Designing a minibinder against an RpiR-type helix-turn-helix protein

How can a small helical protein fit a surface where nonpolar side chains, exposed backbone and charges of both signs lie close together? Covering nonpolar groups usually helps association, but polar groups that lose their water need new partners. A site on an HTH rpiR-type domain-containing protein from Bacillota posed this problem for a 94-residue minibinder.

The target sequence was: MIMDKLNMMINYSDESSTKYNISKFIKNNINEIPNMTITQLAALCYTSKGQISKYVQSLGYETMQDFKLDCIEYIESIPRNNKASYSITKNIKAQYESFTNDIIYSLQYTLKAIDTKLLKKLIEDLHYSNRVFIYAHGHARTLCTYIQNELSVKLKEVIICDVDFMKSYHFEEMDLLLLISVDGNTFYFERDIVHSILEKNVNTWLISCNQQLKFPKNFLYVPTPNKQYSDYILRHVIDYILRY

The starting binder was: SERRFRVLRIVYKMARIFRFRRRAGKSLREAIEMFVDDLKSAAERDDPKGAADFVSGYAGRDMTPDEAAAYLDSLDYEEARELVDALLELYDRN

Structure prediction before any mutation:
Amino acid sequence: MIMDKLNMMINYSDESSTKYNISKFIKNNINEIPNMTITQLAALCYTSKGQISKYVQSLGYETMQDFKLDCIEYIESIPRNNKASYSITKNIKAQYESFTNDIIYSLQYTLKAIDTKLLKKLIEDLHYSNRVFIYAHGHARTLCTYIQNELSVKLKEVIICDVDFMKSYHFEEMDLLLLISVDGNTFYFERDIVHSILEKNVNTWLISCNQQLKFPKNFLYVPTPNKQYSDYILRHVIDYILRY
Amino acid sequence: SERRFRVLRIVYKMARIFRFRRRAGKSLREAIEMFVDDLKSAAERDDPKGAADFVSGYAGRDMTPDEAAAYLDSLDYEEARELVDALLELYDRN
Repeated sequence: MIMDKLNMMINYSDESSTKYNISKFIKNNINEIPNMTITQLAALCYTSKGQISKYVQSLGYETMQDFKLDCIEYIESIPRNNKASYSITKNIKAQYESFTNDIIYSLQYTLKAIDTKLLKKLIEDLHYSNRVFIYAHGHARTLCTYIQNELSVKLKEVIICDVDFMKSYHFEEMDLLLLISVDGNTFYFERDIVHSILEKNVNTWLISCNQQLKFPKNFLYVPTPNKQYSDYILRHVIDYILRY
Repeated sequence: SERRFRVLRIVYKMARIFRFRRRAGKSLREAIEMFVDDLKSAAERDDPKGAADFVSGYAGRDMTPDEAAAYLDSLDYEEARELVDALLELYDRN
């Protein structure tokens, strides 16, 4: 995800370096980056177009278009325009209670509505797998790291798939491929990646809060009443699954 | 084919960026001018083969990446708009 890559550069680069300065500019202006040409970006960063291309490649993007698309995905996938916001000038305790009660309601809704037979099947498939391969797009990739770390305590081998799903994976009989797509955006914006995943001969699961997805392999739908909390609720279900 | 795959990849990327800019409030003229500039930059450095393959197919003749960049520089606004329309049609069809 672009923001994680920018933060890494800011965290680990000398603040006088070209990498630091370009990263800081992009981070501070992320909403406008896809609306800039490479010429404009280079000028605003006080550098050459060649240096911008080199920087973008150092983030792991093959092309400027790939970089701009990841910026667009970040901008469009952030739920900040859909999230409730609170005012520091109003009653803090009441706002905290309202926020917490919304999450409690969502948890109760999901508890009543989730298919427990599919949930059991996923728990069993995950537990008995030899290796787990995880793919997620955008912000949900942070959940891949969480799952990998939690399962590492149980000595489960977990491989996080590359963001473009271009690496050649050689799946074995007892492997499991887990696709995580909270809102299902991967199916609308990364159709080629979904097709590539579906072509693999491996036990494949989708977890998503979007019931409208057409997924011809195993699909655990996580029902949520309010999309602004879907990330939280999906993480709760995953954390429960990981307890087995 | 490999050539068709390269064309569809750049078509996909360019169409999505163009539509984002339009949703973000860029005028049609601005979005077309930026599109052509982005495609020229792709021909020059980012995706020379993909850009040249798309432009070659559109123009009906084989071009190197340098020739594709020069072709794109030669376009007036109406010609650029027709190029953008052709790319968006190819995107929507695929």

All structures and changes in binding described here were predicted by a computational model, not measured.

The binder's first helix lay along target residues Gln65 to Glu76 and reached the loop at Pro34. Its second helix met that loop, Lys68, Thr63 and Met64. Each variant was made from the best design so far and compared with it, and substitutions always refer to the binder.

F20N replaced a first-helix phenylalanine that rested against target Pro34, Ile72, Ile75 and Glu76. The calculation strongly disfavored it. No reliable binding arrangement emerged, probably because a small polar amide could not cover this largely nonpolar patch.

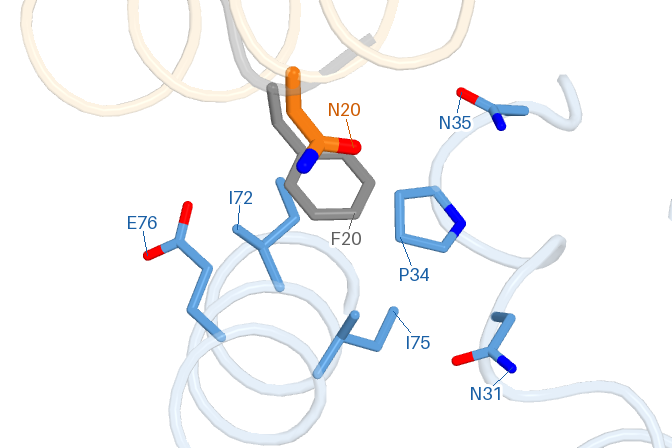
F20N is shown with the old side chain in gray, the new one in orange, and target Asn31, Pro34, Asn35, Ile72, Ile75 and Glu76 in blue. Each close-up shows one of several predicted models, with close polar atoms joined by dashes; the discussion ignores those that don't recur across predictions.

R21K changed the neighboring arginine, which hydrogen-bonded to the backbone of target Pro34 while sitting near the positive Lys68. By the model, this variant was much less likely to bind. It could not be placed with confidence, suggesting that charge alone was no substitute for arginine's reach and hydrogen-bonding geometry.

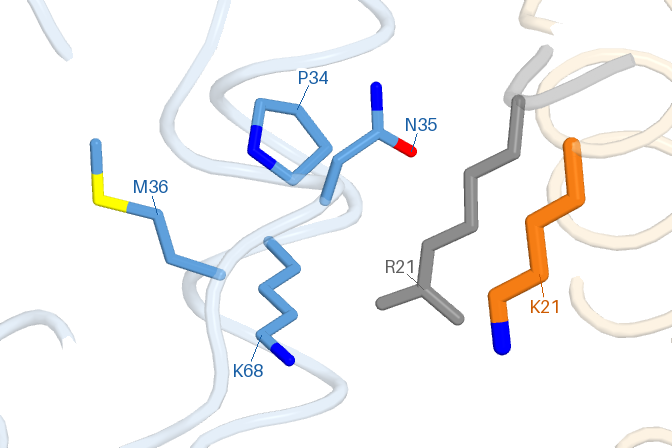
R21K is shown beside target Pro34, Asn35, Met36 and Lys68.

R21W put tryptophan in place of the same backbone-binding arginine. It was disfavored by the calculation, and the binder's placement was again uncertain. Removing a positive charge near target Lys68 apparently did not make up for losing the guanidinium group.

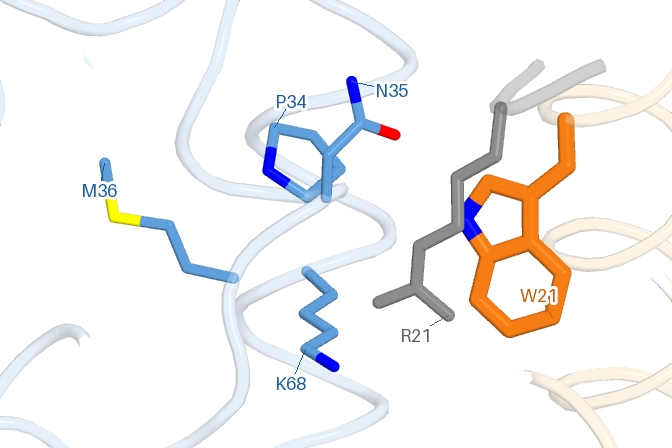
R21W is shown beside target Pro34, Asn35, Met36 and Lys68.

S41D altered a second-helix serine that only grazed target Ile38. The calculation favored it, and it became the best design so far. Asp41 settled against Ile38, binder Met14 met target Gln65, and binder Arg21 and Asp46 gained hydrogen bonds to the backbones of target Met36 and Met64, respectively. The benefit may have come from better seating of both helices.

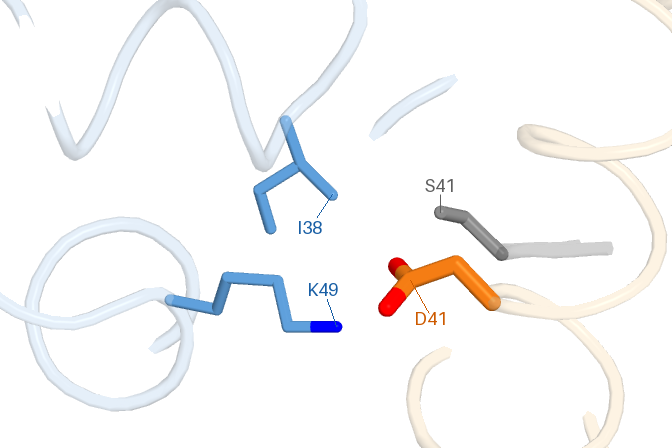
S41D appears with target Ile38 and Lys49.

F20Y+A24S added hydroxyls to the ring on the nonpolar patch and to a first-helix alanine that brushed target Asn35. The pair was more likely to bind, by the model, and was carried forward with S41D. Tyr20 lay against target Pro34, Ile72 and Glu76, Ser24 still only brushed Asn35, and binder Asp37 loosened from target Thr37. These contacts did not explain the gain.

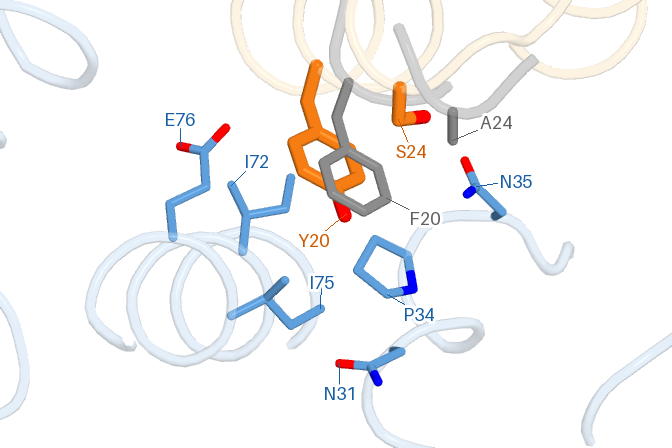
F20Y+A24S appears with target Asn31, Pro34, Asn35, Ile72, Ile75 and Glu76.

Y20K+D46G replaced that tyrosine and a second-helix aspartate that touched target Thr63 and bonded to the Met64 backbone. This variant was strongly disfavored by the calculation. The binder lay differently, with Lys20 skimming target Asp164 and Gly46 near Asn185, Tyr188 and Phe189. Losing footholds on both helices plausibly dislodged it, though neither substitution could be blamed alone.

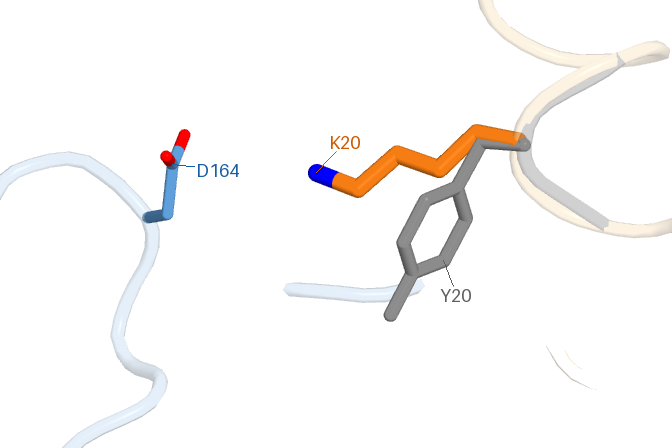
Y20K is shown near target Asp164, with the old binder laid onto the new pose.

D46V changed only the aspartate beside target Thr63 and Met64. The model rated binding less likely. Val46 kept Thr63 but lost Met64, and binder Arg9 switched its salt bridge from target Glu62 to Asp192. Valine's side chain cannot hydrogen-bond, which probably contributed.

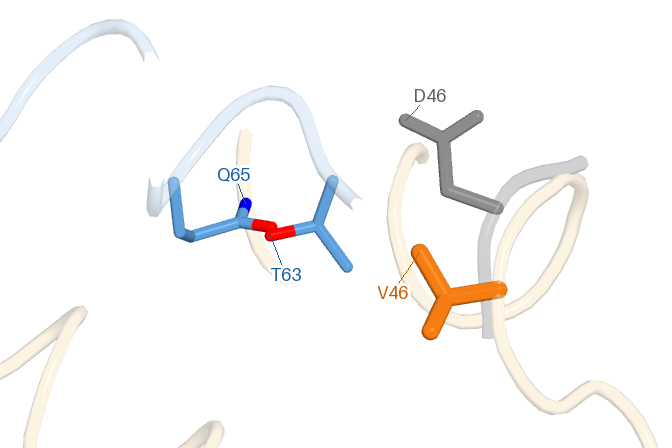
D46V is shown near target Thr63 and Gln65, with the old binder overlaid on the new pose.

I17M+Y20W altered a first-helix isoleucine touching target Gln65, Lys68 and Leu69, along with the tyrosine on the nonpolar patch. The calculation disfavored the pair by a wide margin. Met17 added target Ile72 and Trp20 added Ile75, but binder Lys13 lost its packing against target Gln65 and Asp66, and binder Met14 left Gln65. The longer side chains may have pried the earlier part of the helix away.

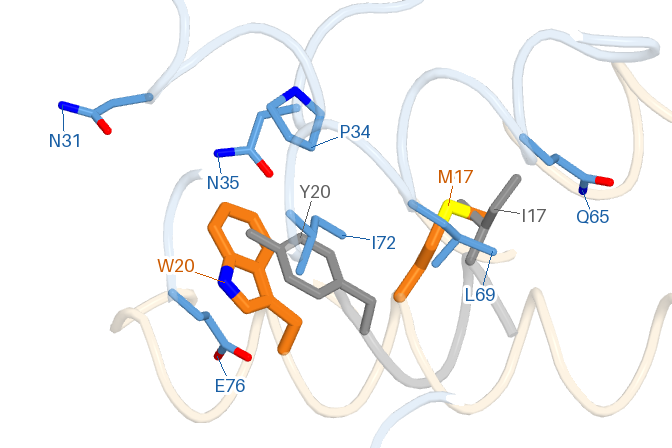
I17M+Y20W appears with target residues including Pro34, Gln65, Leu69, Ile72 and Glu76.

D38T replaced the second-helix aspartate that formed a salt bridge with target Lys68. Binding became much less likely in the model. Thr38 found no lasting partner, the binder shifted, and first-helix contacts with target Gln65, Asp66 and Leu69 were lost. The charge pair seemed to help position the whole binder.

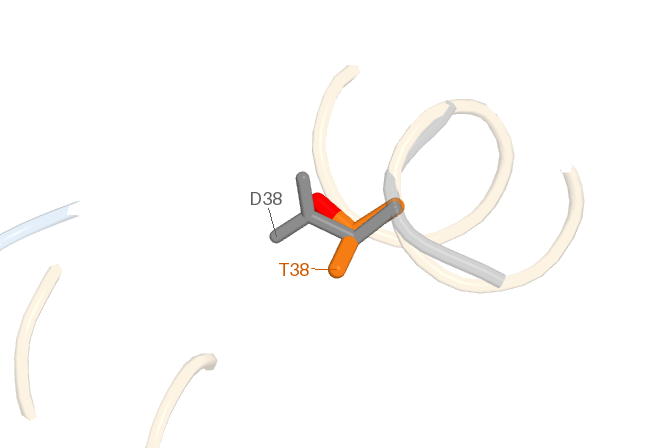
D38T is shown with the old binder overlaid on the new pose and no target residue close enough to draw.

R21F+D37F put phenylalanines in place of the arginine bonded to target Pro34 and a second-helix aspartate that lightly touched Thr37. The calculation disfavored this combination. Phe21 leaned on target Asn35 and Phe37 on Thr37 and Thr39, but the added packing apparently did not repay the lost backbone hydrogen bonding.

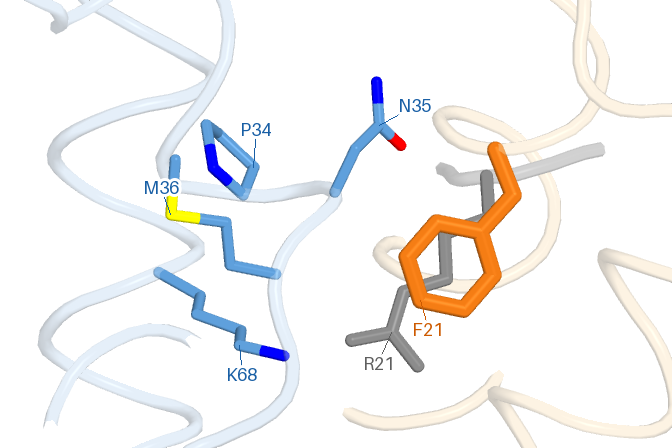
R21F is shown beside target Pro34, Asn35, Met36 and Lys68.

Y20F removed the hydroxyl from the ring against target Pro34, Ile72 and Glu76, leaving binder Ser24 in place. It was strongly disfavored by the calculation. The binder shifted, Phe20 met target Met166, and binder Arg9 and Arg16 lost their salt bridges to target Glu62 and Glu190. This pointed to tyrosine as important to the earlier paired gain, although the contacts did not show why, and phenylalanine had occupied the patch in the starting design.

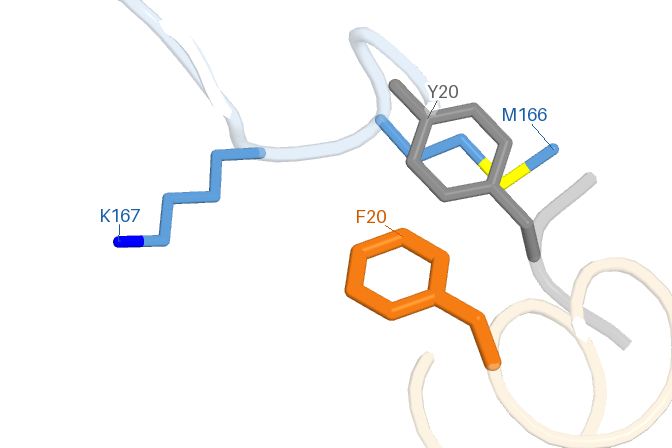
Y20F is shown near target Met166 and Lys167, with the old binder overlaid on the new pose.

Y12K+R23K changed two first-helix residues: Tyr12, by then without a consistent target contact, and Arg23, which paired with target Glu76. By the model, binding was about as likely as before, and the pair was not kept. Lys12 formed a salt bridge with target Asp192, while Lys23 scarcely reached Glu76 and binder Arg16 lost target Glu190. Gains and losses may have canceled.

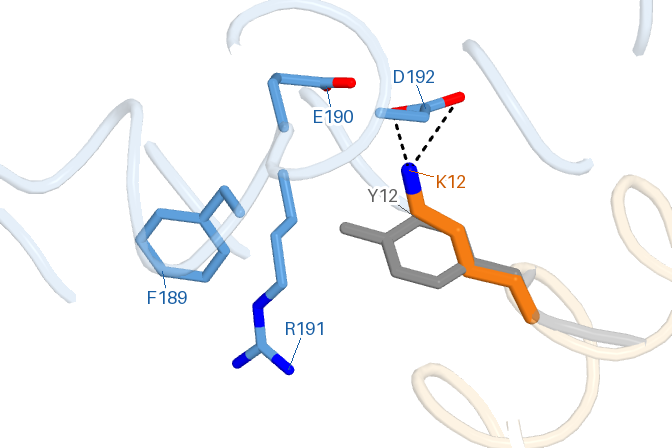
Y12K is shown near target Phe189, Glu190, Arg191 and Asp192, with the old binder overlaid on the new pose.

Y12F+D66A changed the same tyrosine and the binder's own Asp66, in its fourth helix, neither of which steadily touched the target. The calculation favored the variant, making it the best design so far. Neither new residue made a lasting contact, while binder Arg16 lost its bridge to target Glu190 and binder Asp46 its packing on target Met64. The contacts offered no explanation, though an effect on the binder's own fold was possible.

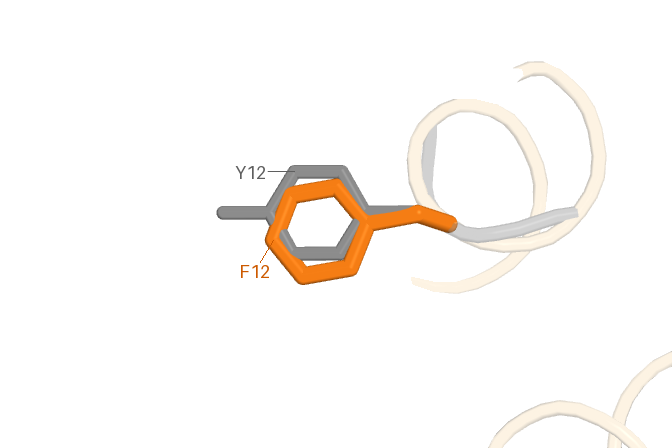
Y12F is shown with the old binder overlaid on the new pose and no target residue within drawing range.

L28D introduced a charge at a second-helix leucine with no regular target partner. The calculation neither favored nor disfavored it, and leucine was retained. Asp28 also stayed out of the interface, which probably accounted for the tolerance.

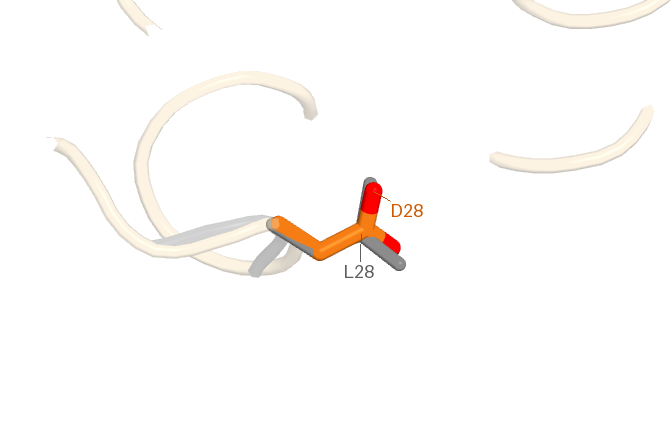
L28D is shown with the old binder overlaid on the new pose and no target residue near enough to include.

R21M replaced an arginine that now bonded to the backbones of target Pro34 and Met36 and rested on Asn35. The model judged it far less likely to bind. Met21 kept only Asn35. Binder Tyr20 gained target Ile75 and a hydrogen bond to the Asn31 backbone, while binder Lys13 lost packing against target Asp66. Like lysine and the aromatic rings, methionine apparently could not reproduce arginine's hold on the loop.

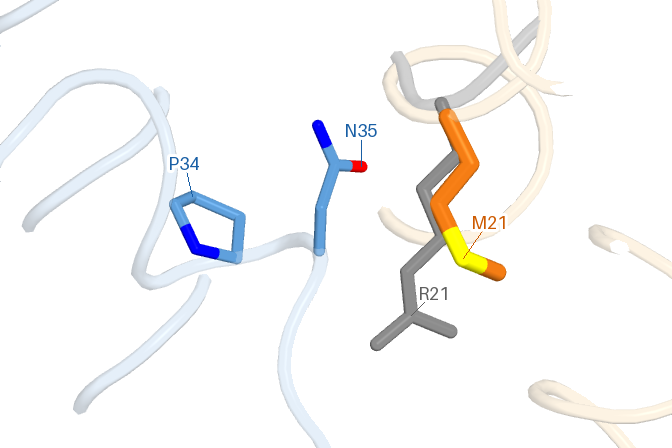
R21M is shown near target Pro34 and Asn35, with the old binder overlaid on the new pose.

D38Q exchanged the acidic partner of target Lys68 for a neutral amide. The calculation strongly disfavored it. The binder adopted another arrangement, with Gln38 just reaching target Asp192. Together with the threonine result, this suggested that polarity without negative charge was insufficient here.

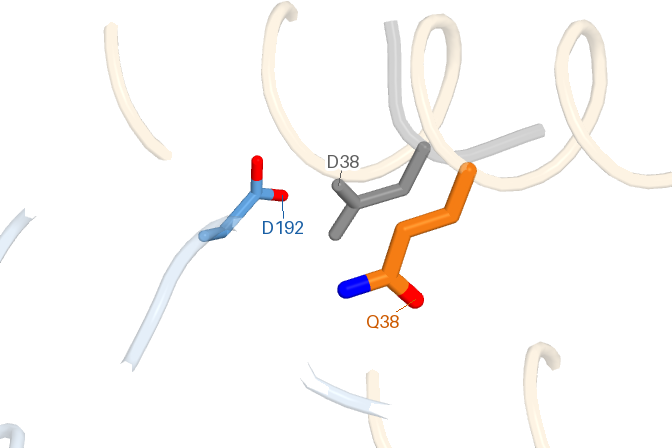
D38Q is shown near target Asp192, with the old binder overlaid on the new pose.

D37N+R45H altered the aspartate now resting on target Thr37 and a second-helix arginine near the like-charged target Lys49. The variant was less likely to bind, by the model. Both new residues only grazed those partners. Binder Asp46 regained packing on target Met64, but binder Ser24 lost a hydrogen bond to target Asn35, and binder Met34 left target Met36 and Thr37. Looser contact with the loop may have outweighed any relief of repulsion.

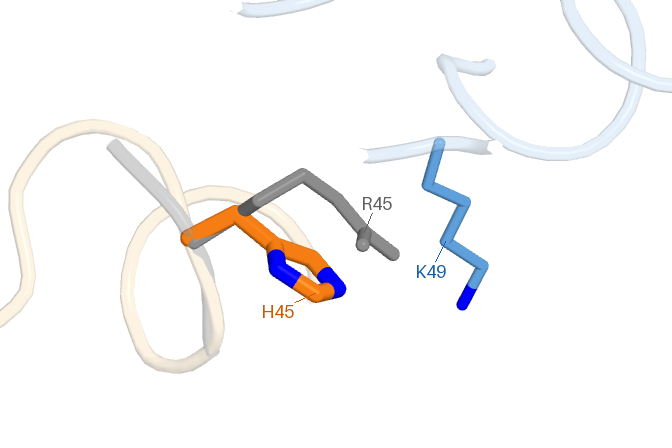
R45H is shown near target Lys49, with the old binder overlaid on the new pose.

D37E+D41K lengthened the aspartate on target Thr37 and reversed the charge of the one on Ile38. The calculation heavily disfavored the pair. Neither new residue held a contact, and the binder shifted. Its Phe12, Arg16 and Tyr20 gained target Arg191, Glu76 and Asn31, respectively, while its Lys13 and Met14 lost packing around target Gln65. A lysine near target Lys49 may have been repelled, but the two substitutions were not separated.

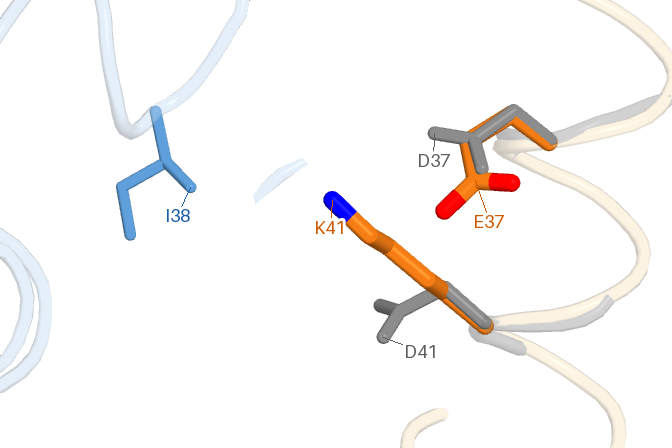
D37E+D41K is shown near target Ile38, with the old binder overlaid on the new pose.

The best design overall carried Y12F+F20Y+A24S+S41D+D66A. By the model, it was far more likely to bind than the starting design, and its interface was predicted with confidence.

Its sequence was: SERRFRVLRIVFKMARIFRYRRRSGKSLREAIEMFVDDLKDAAERDDPKGAADFVSGYAGRDMTPAEAAAYLDSLDYEEARELVDALLELYDRN

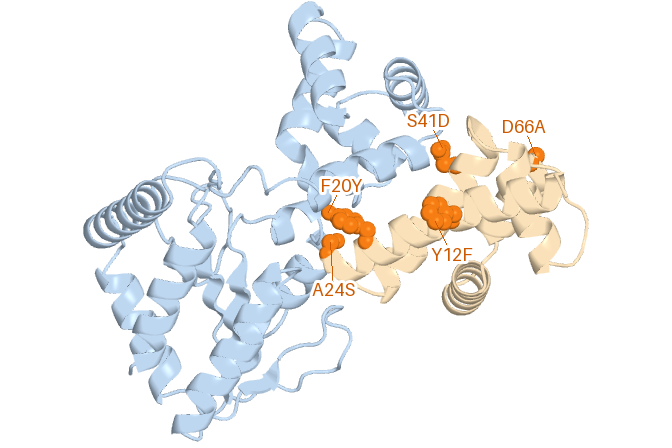
The whole final complex is shown with the target in pale blue, the binder in pale orange, and side chains that differ from the start as orange spheres.

For this target, the predictions favored a binder with tyrosine at position 20 over target Pro34 and Ile72, arginine at 21 bonding to the Pro34 and Met36 backbone, and aspartate at 38 paired with target Lys68. They also favored aspartates at 41, against target Ile38, and at 46, by the Met64 backbone. Around these, binder Lys13, Met14 and Ile17 covered the target helix from Gln65 to Leu69, while binder Ser24, Met34 and Asp37 lined the target loop, although their separate contributions were not established.

The calculation argued against replacing Arg21, even with lysine, against neutralizing Asp38 or Asp46, and against asparagine or a return to phenylalanine at 20. Paired changes that enlarged the side chains at 17 and 20 or brought lysine to 41 also fared poorly. Extra nonpolar contact did not improve predicted binding when it came at the cost of backbone hydrogen bonds or the seating of the first helix.